Client: The target is an acetyltransferase from Clostridium: MNSYNLTNINHEDFNSFYELMSEAFPPIERRKLENQKKLLENDFYNIVGYKENDRVIAFIASWEFENFNFIEHFAVDNSYRGNGIGSKILKQYLNKYKNKPVFLEVEYPEDNYSKRRIEFYKRLGFSLNDYEYVQPPLEKGNELLPLKIMSYPKESDNKQLNRFRNNVYKHVYKCIEDN

The starting design is a 94-residue minibinder: GLEDKADDILAELGQEVIAFMFYEGNEAMDALFDFTDAVDKAEDEGKLKDEDTKKKLKKLKKKAIKELKKQHKKEKDKKVKEIYKKLIKLVKNY

Computed backbone of the complex, before any changes:
Amino acid sequence: MNSYNLTNINHEDFNSFYELMSEAFPPIERRKLENQKKLLENDFYNIVGYKENDRVIAFIASWEFENFNFIEHFAVDNSYRGNGIGSKILKQYLNKYKNKPVFLEVEYPEDNYSKRRIEFYKRLGFSLNDYEYVQPPLEKGNELLPLKIMSYPKESDNKQLNRFRNNVYKHVYKCIEDN
Amino acid sequence: GLEDKADDILAELGQEVIAFMFYEGNEAMDALFDFTDAVDKAEDEGKLKDEDTKKKLKKLKKKAIKELKKQHKKEKDKKVKEIYKKLIKLVKNY
């Protein structure tokens, strides 16, 4: 049985990290390479994950704010799915940050894939919030995306959700120059 | 807090319009929430009478009013323009 512990994913891991990001997320859900690389220097932004043979096999890319954390991207290498690694890494993350709420965005539960994603997070202790939200584009020119917000360890009130919105709009979804 | 009052004013708009304001008017929205956050933090910490805090809040207030007025002048949508006017009033009345 392989034992994995959270480790920091830093600049030397970036190529392996971005390969996994690119496989896991379509272009509209991620940043272009240059903009993603710039985030390594952002004090709020943190990437943790599991490595095997110098390859990133799972990661959580998140924003650590004063009053909450936001998990922006969470991925497991396709070859490692079905072994409980996704549940394991997320449990370790939540335990590490148990002193404040953790938020994430999910698609509306309109198909079997979206519903399974929500049920996965619910089993880990996340709640789905009744709150209207749109994700601004990560790259200039992309559409606004209606999404739902899930929160750990419980549902959040409108004050907390507005604070989440205002912080991610200010720090995460600010227009990043594509140069 | 003051951030809640700003959010109540924004809630008169649909969520897509709010997102657009942050995206297109980032300097004004940043200055606004830099001010409201600093006010709310100072209140929570009991530091509103501290002289260094008063100086910081005065500087942030002036910047918020400046940037909000600038964006208000550029804004062509009547409903959004009125929201900027309400936000300016909120900041000024603090």

How does it sit on the target?

Consultant: Binder helix 1 places E3, D4 and D7 against target K159, N162, R165 and N166. Helix 2 meets target Y169 and the loop residues E132, P137 and L144, while helix 3 forms salt bridges with target K170, K174 and E66. All structures and binding effects here are computed, and confirming them would take experiments.

Client: What does F33V do in helix 3?

Consultant: Predicted binding is essentially unchanged, so the starting design remains the working design. F33 rests against target N166, and the smaller valine touches both N166 and K170. Elsewhere, binder D8 gains a salt bridge to target R165 while binder E3 and D4 lose their contacts, changes that may offset each other.

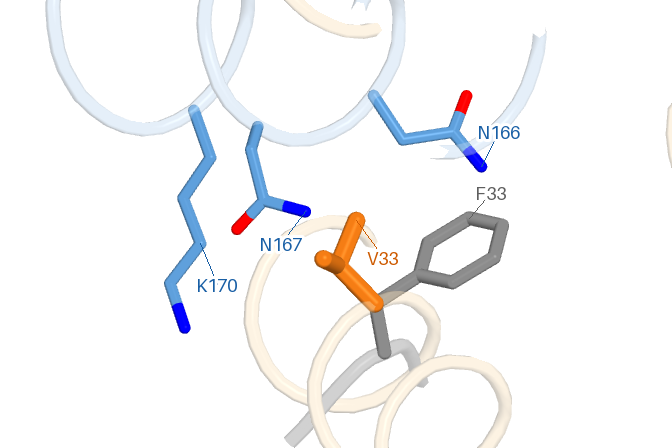
F33V beside target N166, N167 and K170, with the old side chain gray, the new one orange and target residues blue. Throughout, dashed lines are the polar contacts of just the one model drawn; the discussion ignores those that don't recur across predictions.

Client: And I18E in helix 2?

Consultant: It is expected to reduce affinity sharply. I18 lightly touches target R165 and Y169, whereas the glutamate variant cannot be placed reliably. Burying a charge in a partly nonpolar spot may cost more than a nearby arginine can repay.

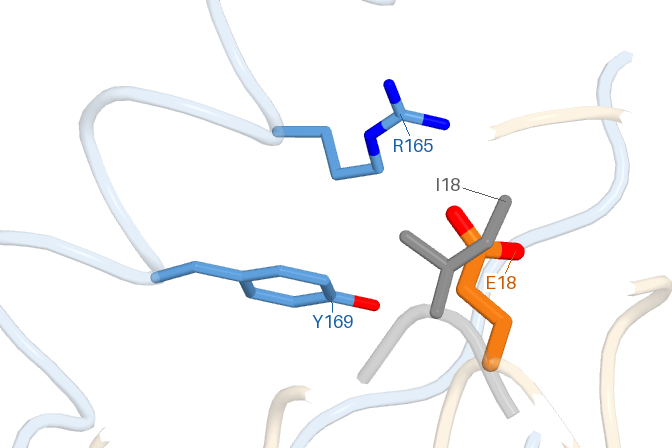
I18E laid onto the earlier design's pose, near target R165 and Y169.

Client: How about N26Y in helix 3?

Consultant: It scores about level with the working design and is not kept. N26 lies against target K174, and tyrosine also reaches K170. Binder D30 switches its salt bridge from target K174 to K170, with no evident net benefit.

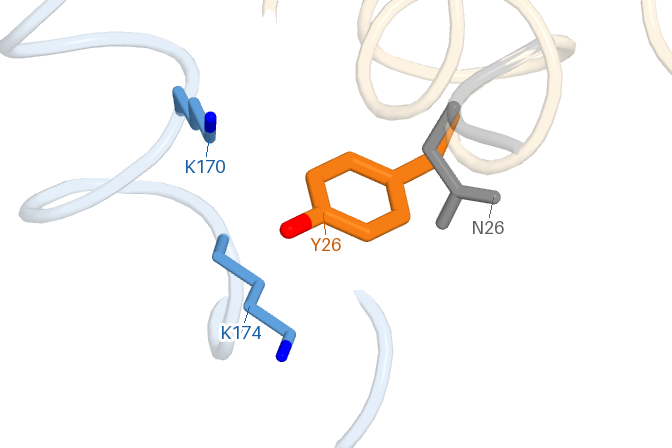
N26Y with target K170 and K174.

Client: What happens with D7V in helix 1?

Consultant: Predicted binding is greatly reduced, and no dependable arrangement emerges. D7 touches target N162, forms a salt bridge with R165 and hydrogen-bonds to N166. Valine can make neither polar interaction, which probably explains the drop.

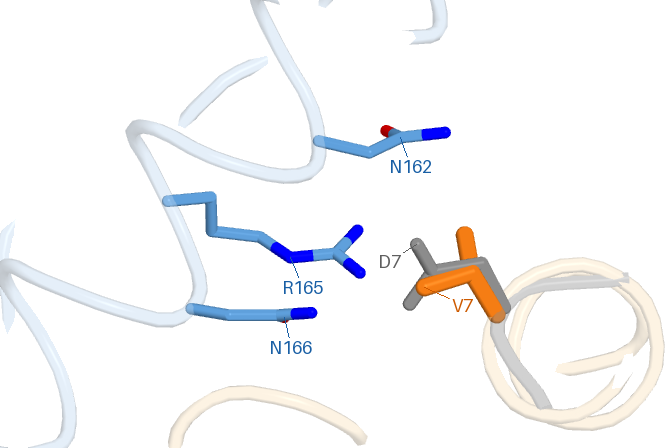
D7V with target N162, R165 and N166.

Client: What about Q15P+N26Y?

Consultant: The pair is expected to enhance affinity and becomes the working design. In helix 2, Q15 touches target E132 and hydrogen-bonds to R165, while proline only grazes E132, V134 and Y169. Binder Y26 contacts target K170 and K174, now with a hydrogen bond to the K170 backbone, and binder D30 gains a salt bridge to K170. Since N26Y alone is neutral, proline or the combination seems responsible, perhaps by stiffening the binder's backbone.

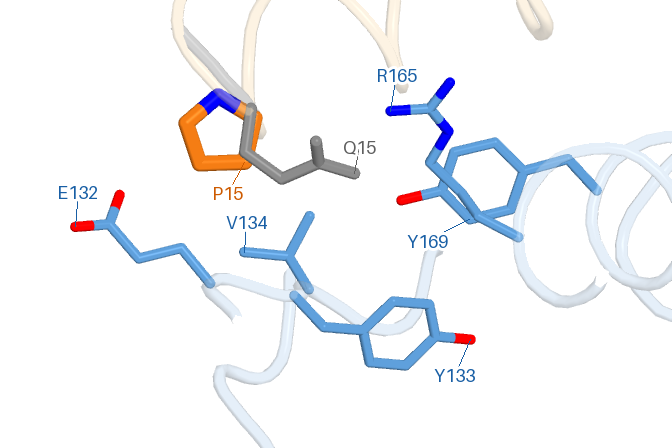
Q15P with target E132, V134, R165 and Y169.

Client: And Y23M in helix 2?

Consultant: Predicted binding is greatly improved, and the replacement is carried forward. In the working design, Y23 only skims target K140, I176 and E177. Methionine settles against target P136 and P137, and its flexible, nonpolar chain plausibly fits those rings better.

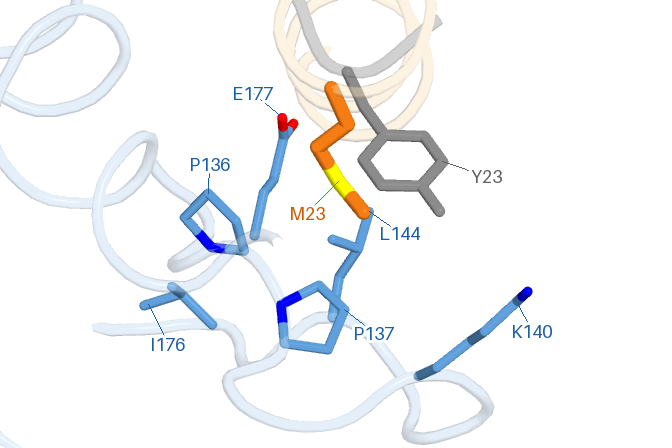
Y23M with target P136, P137, K140, I176 and E177.

Client: How does I18L fare?

Consultant: It scores far below the working design. Both side chains lie against target R165, but with leucine, binder F22 loses target N166 and binder Y26 loses its packing and hydrogen bond with target K170. Moving the side chain's branch point may disturb the neighboring fit.

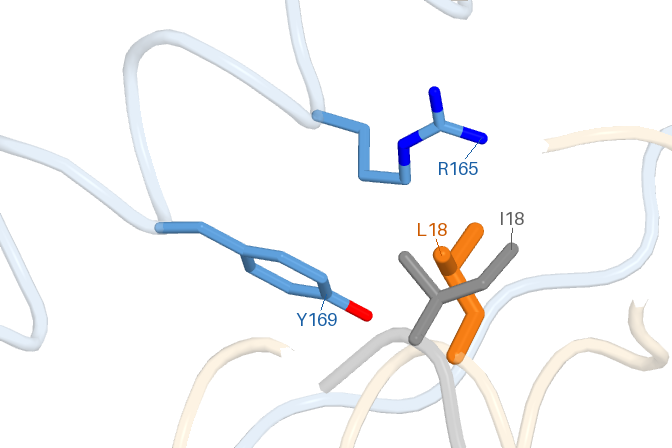
I18L with target R165 and Y169.

Client: What does D7E do?

Consultant: This replacement is expected to reduce affinity. Glutamate keeps aspartate's contacts with target N162, R165 and N166. However, binder D4 loses target K159, and binder E3 trades its hydrogen bond to target N166 for a salt bridge to R163. The extra length may displace helix 1.

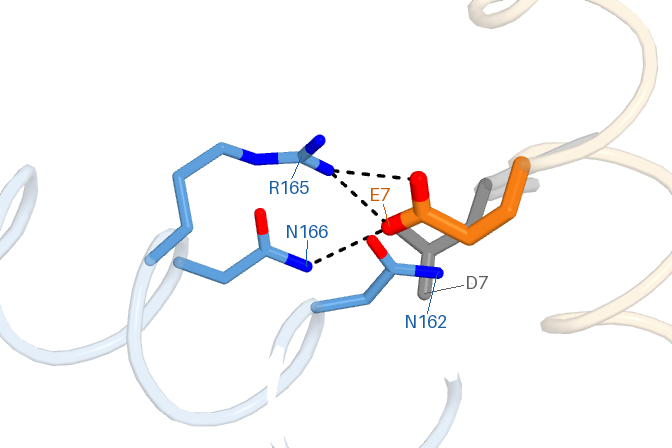
D7E with target N162, R165 and N166.

Client: And D37Q in helix 3?

Consultant: This variant scores above the working design and takes its place. D37 has no persistent target contact, and glutamine just brushes target N166 and N167. Binder E45 also comes near target E66, a normally unfavorable pairing of like charges, so the contacts do not readily explain the gain.

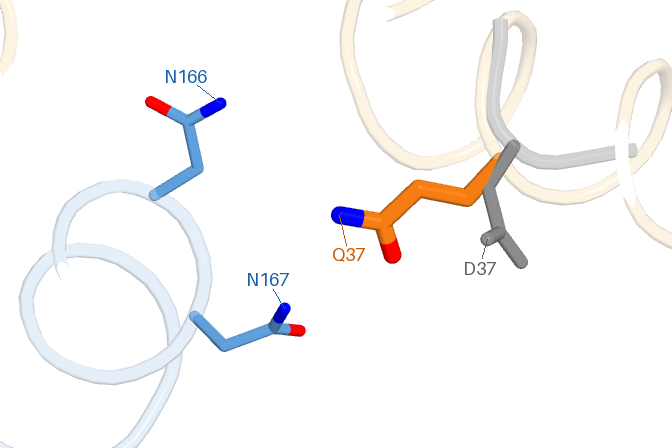
D37Q with target N166 and N167.

Client: What about I18Q+Q37S?

Consultant: Predicted binding is sharply reduced. I18 leans on target R165 and binder Q37 grazes target N166 and N167, but the variant has no trustworthy placement to compare. The result resembles the other replacements of I18, although the two effects cannot be separated here.

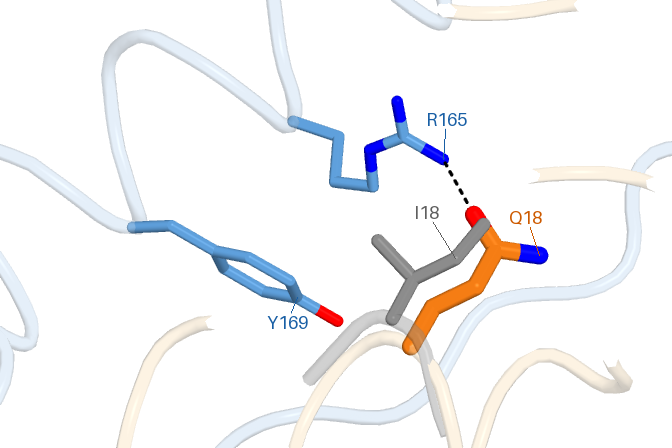
I18Q with target R165 and Y169.

Client: How does K69E+N93D compare?

Consultant: Expected affinity is about the same, and the pair is not adopted. These positions, in binder helices 4 and 5, make no lasting target contact before or after, which fits the lack of effect.

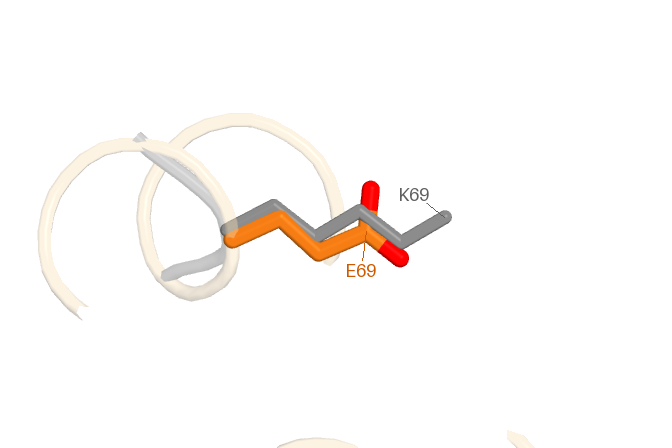
K69E, with no target residue close enough to draw.

Client: And L10K in helix 1?

Consultant: That variant scores far below the working design. L10 lightly touches target R165, while lysine finds no stable partner. Binder E3 and D4 lose their contacts, target K159 meets binder D40 and D44 instead, and binder P15 reaches target Y133. This suggests a shifted binder, perhaps because leucine helps hold helix 1 in place.

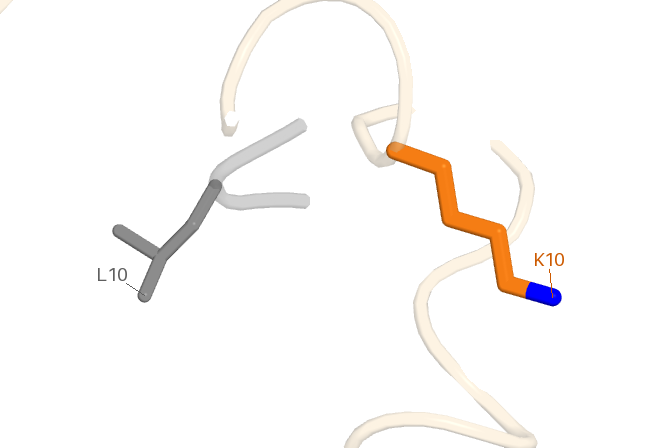
L10K, with the old binder laid onto the new pose and no target residue near enough to draw.

Client: What happens with A19L in helix 2?

Consultant: Predicted binding is reduced. Alanine sits against target L144 and Y169. Leucine keeps both and adds V134 and P136, and binder P15 also meets target V134. More contact need not mean a better fit, and the larger side chain may crowd this spot.

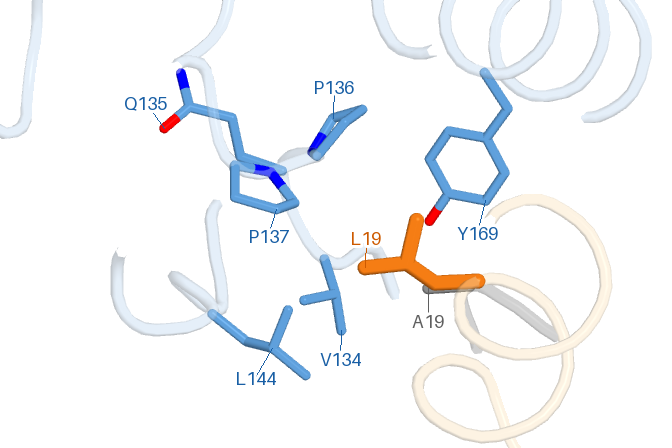
A19L with target V134, P136, L144 and Y169.

Client: How about Y26E+F33Q?

Consultant: Together they are expected to reduce affinity. Glutamate still touches target K174 but lacks tyrosine's packing and backbone hydrogen bond at K170, and binder D30 loses its salt bridge there. Q33 retains phenylalanine's contacts with target N166 and K170 and adds a hydrogen bond to the N166 backbone. The losses around K170 may outweigh that, though neither replacement is seen alone.

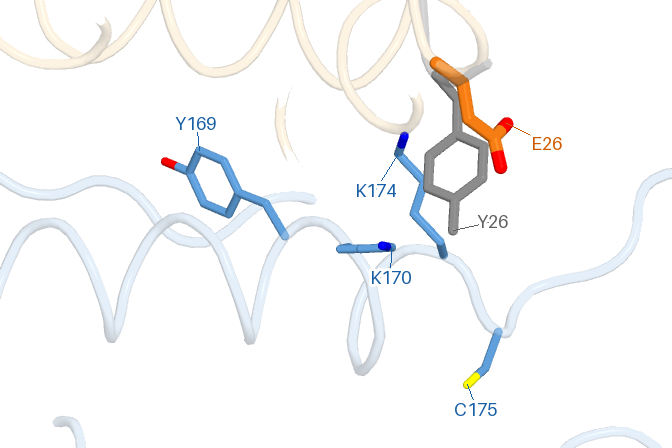
Y26E with target Y169, K170 and K174.

Client: And D30A in helix 3?

Consultant: Predicted binding is about unchanged, and the working design keeps D30. Alanine still touches target K170 but gives up the salt bridge. That bridge seems dispensable, possibly because binder D34 also pairs with this lysine.

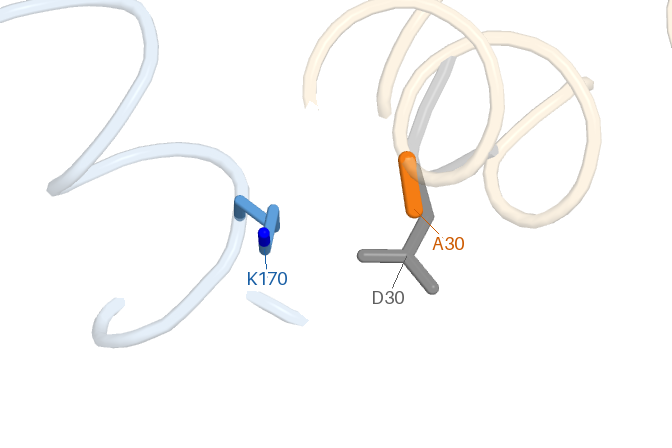
D30A with target K170.

Client: What does E3M do in helix 1?

Consultant: It is expected to reduce affinity greatly. E3 hydrogen-bonds to target N166, whereas methionine merely brushes R163 and N166. The position appears to need a good hydrogen-bond acceptor.

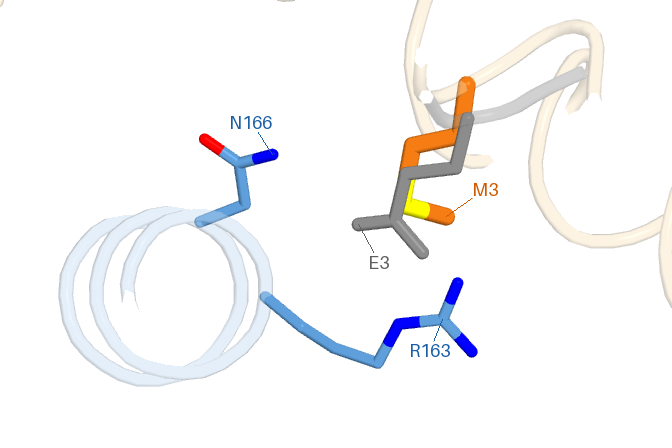
E3M with target R163 and N166.

Client: Which design comes out best overall?

Consultant: The one carrying Q15P+Y23M+N26Y+D37Q, which scores far above the start and has a confidently predicted interface: GLEDKADDILAELGPEVIAFMFMEGYEAMDALFDFTQAVDKAEDEGKLKDEDTKKKLKKLKKKAIKELKKQHKKEKDKKVKEIYKKLIKLVKNY

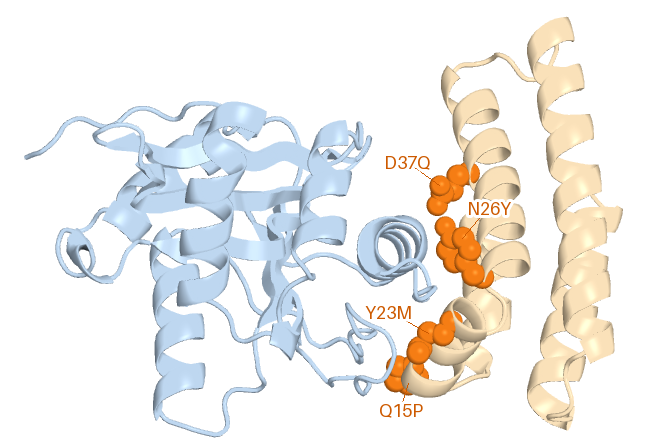
The final complex, with the target pale blue, the binder pale orange and side chains that differ from the start as orange spheres.

Client: So what does this target want from a binder?

Consultant: On binder helix 1, the predictions favor acidic side chains facing target K159, R165 and N166, particularly E3 and the short D7, along with leucine at 10. On helix 2, they favor closely fitted nonpolar residues: isoleucine at 18 against target R165, a small alanine at 19 by L144 and Y169, and methionine at 23 on P136 and P137. Binder P15 is favored together with Y26, which reaches target K170 and K174, and glutamine is preferred to aspartate at 37 for unclear reasons. Binder positions 30 and 33 each tolerate a smaller nonpolar residue.

The predictions argue against removing the polar contacts at 3 or 7, lengthening 7, adding bulk at 19, or putting lysine at 10 or glutamate at 18. At position 18 shape seems to matter as well as chemistry, since even leucine scores far below isoleucine.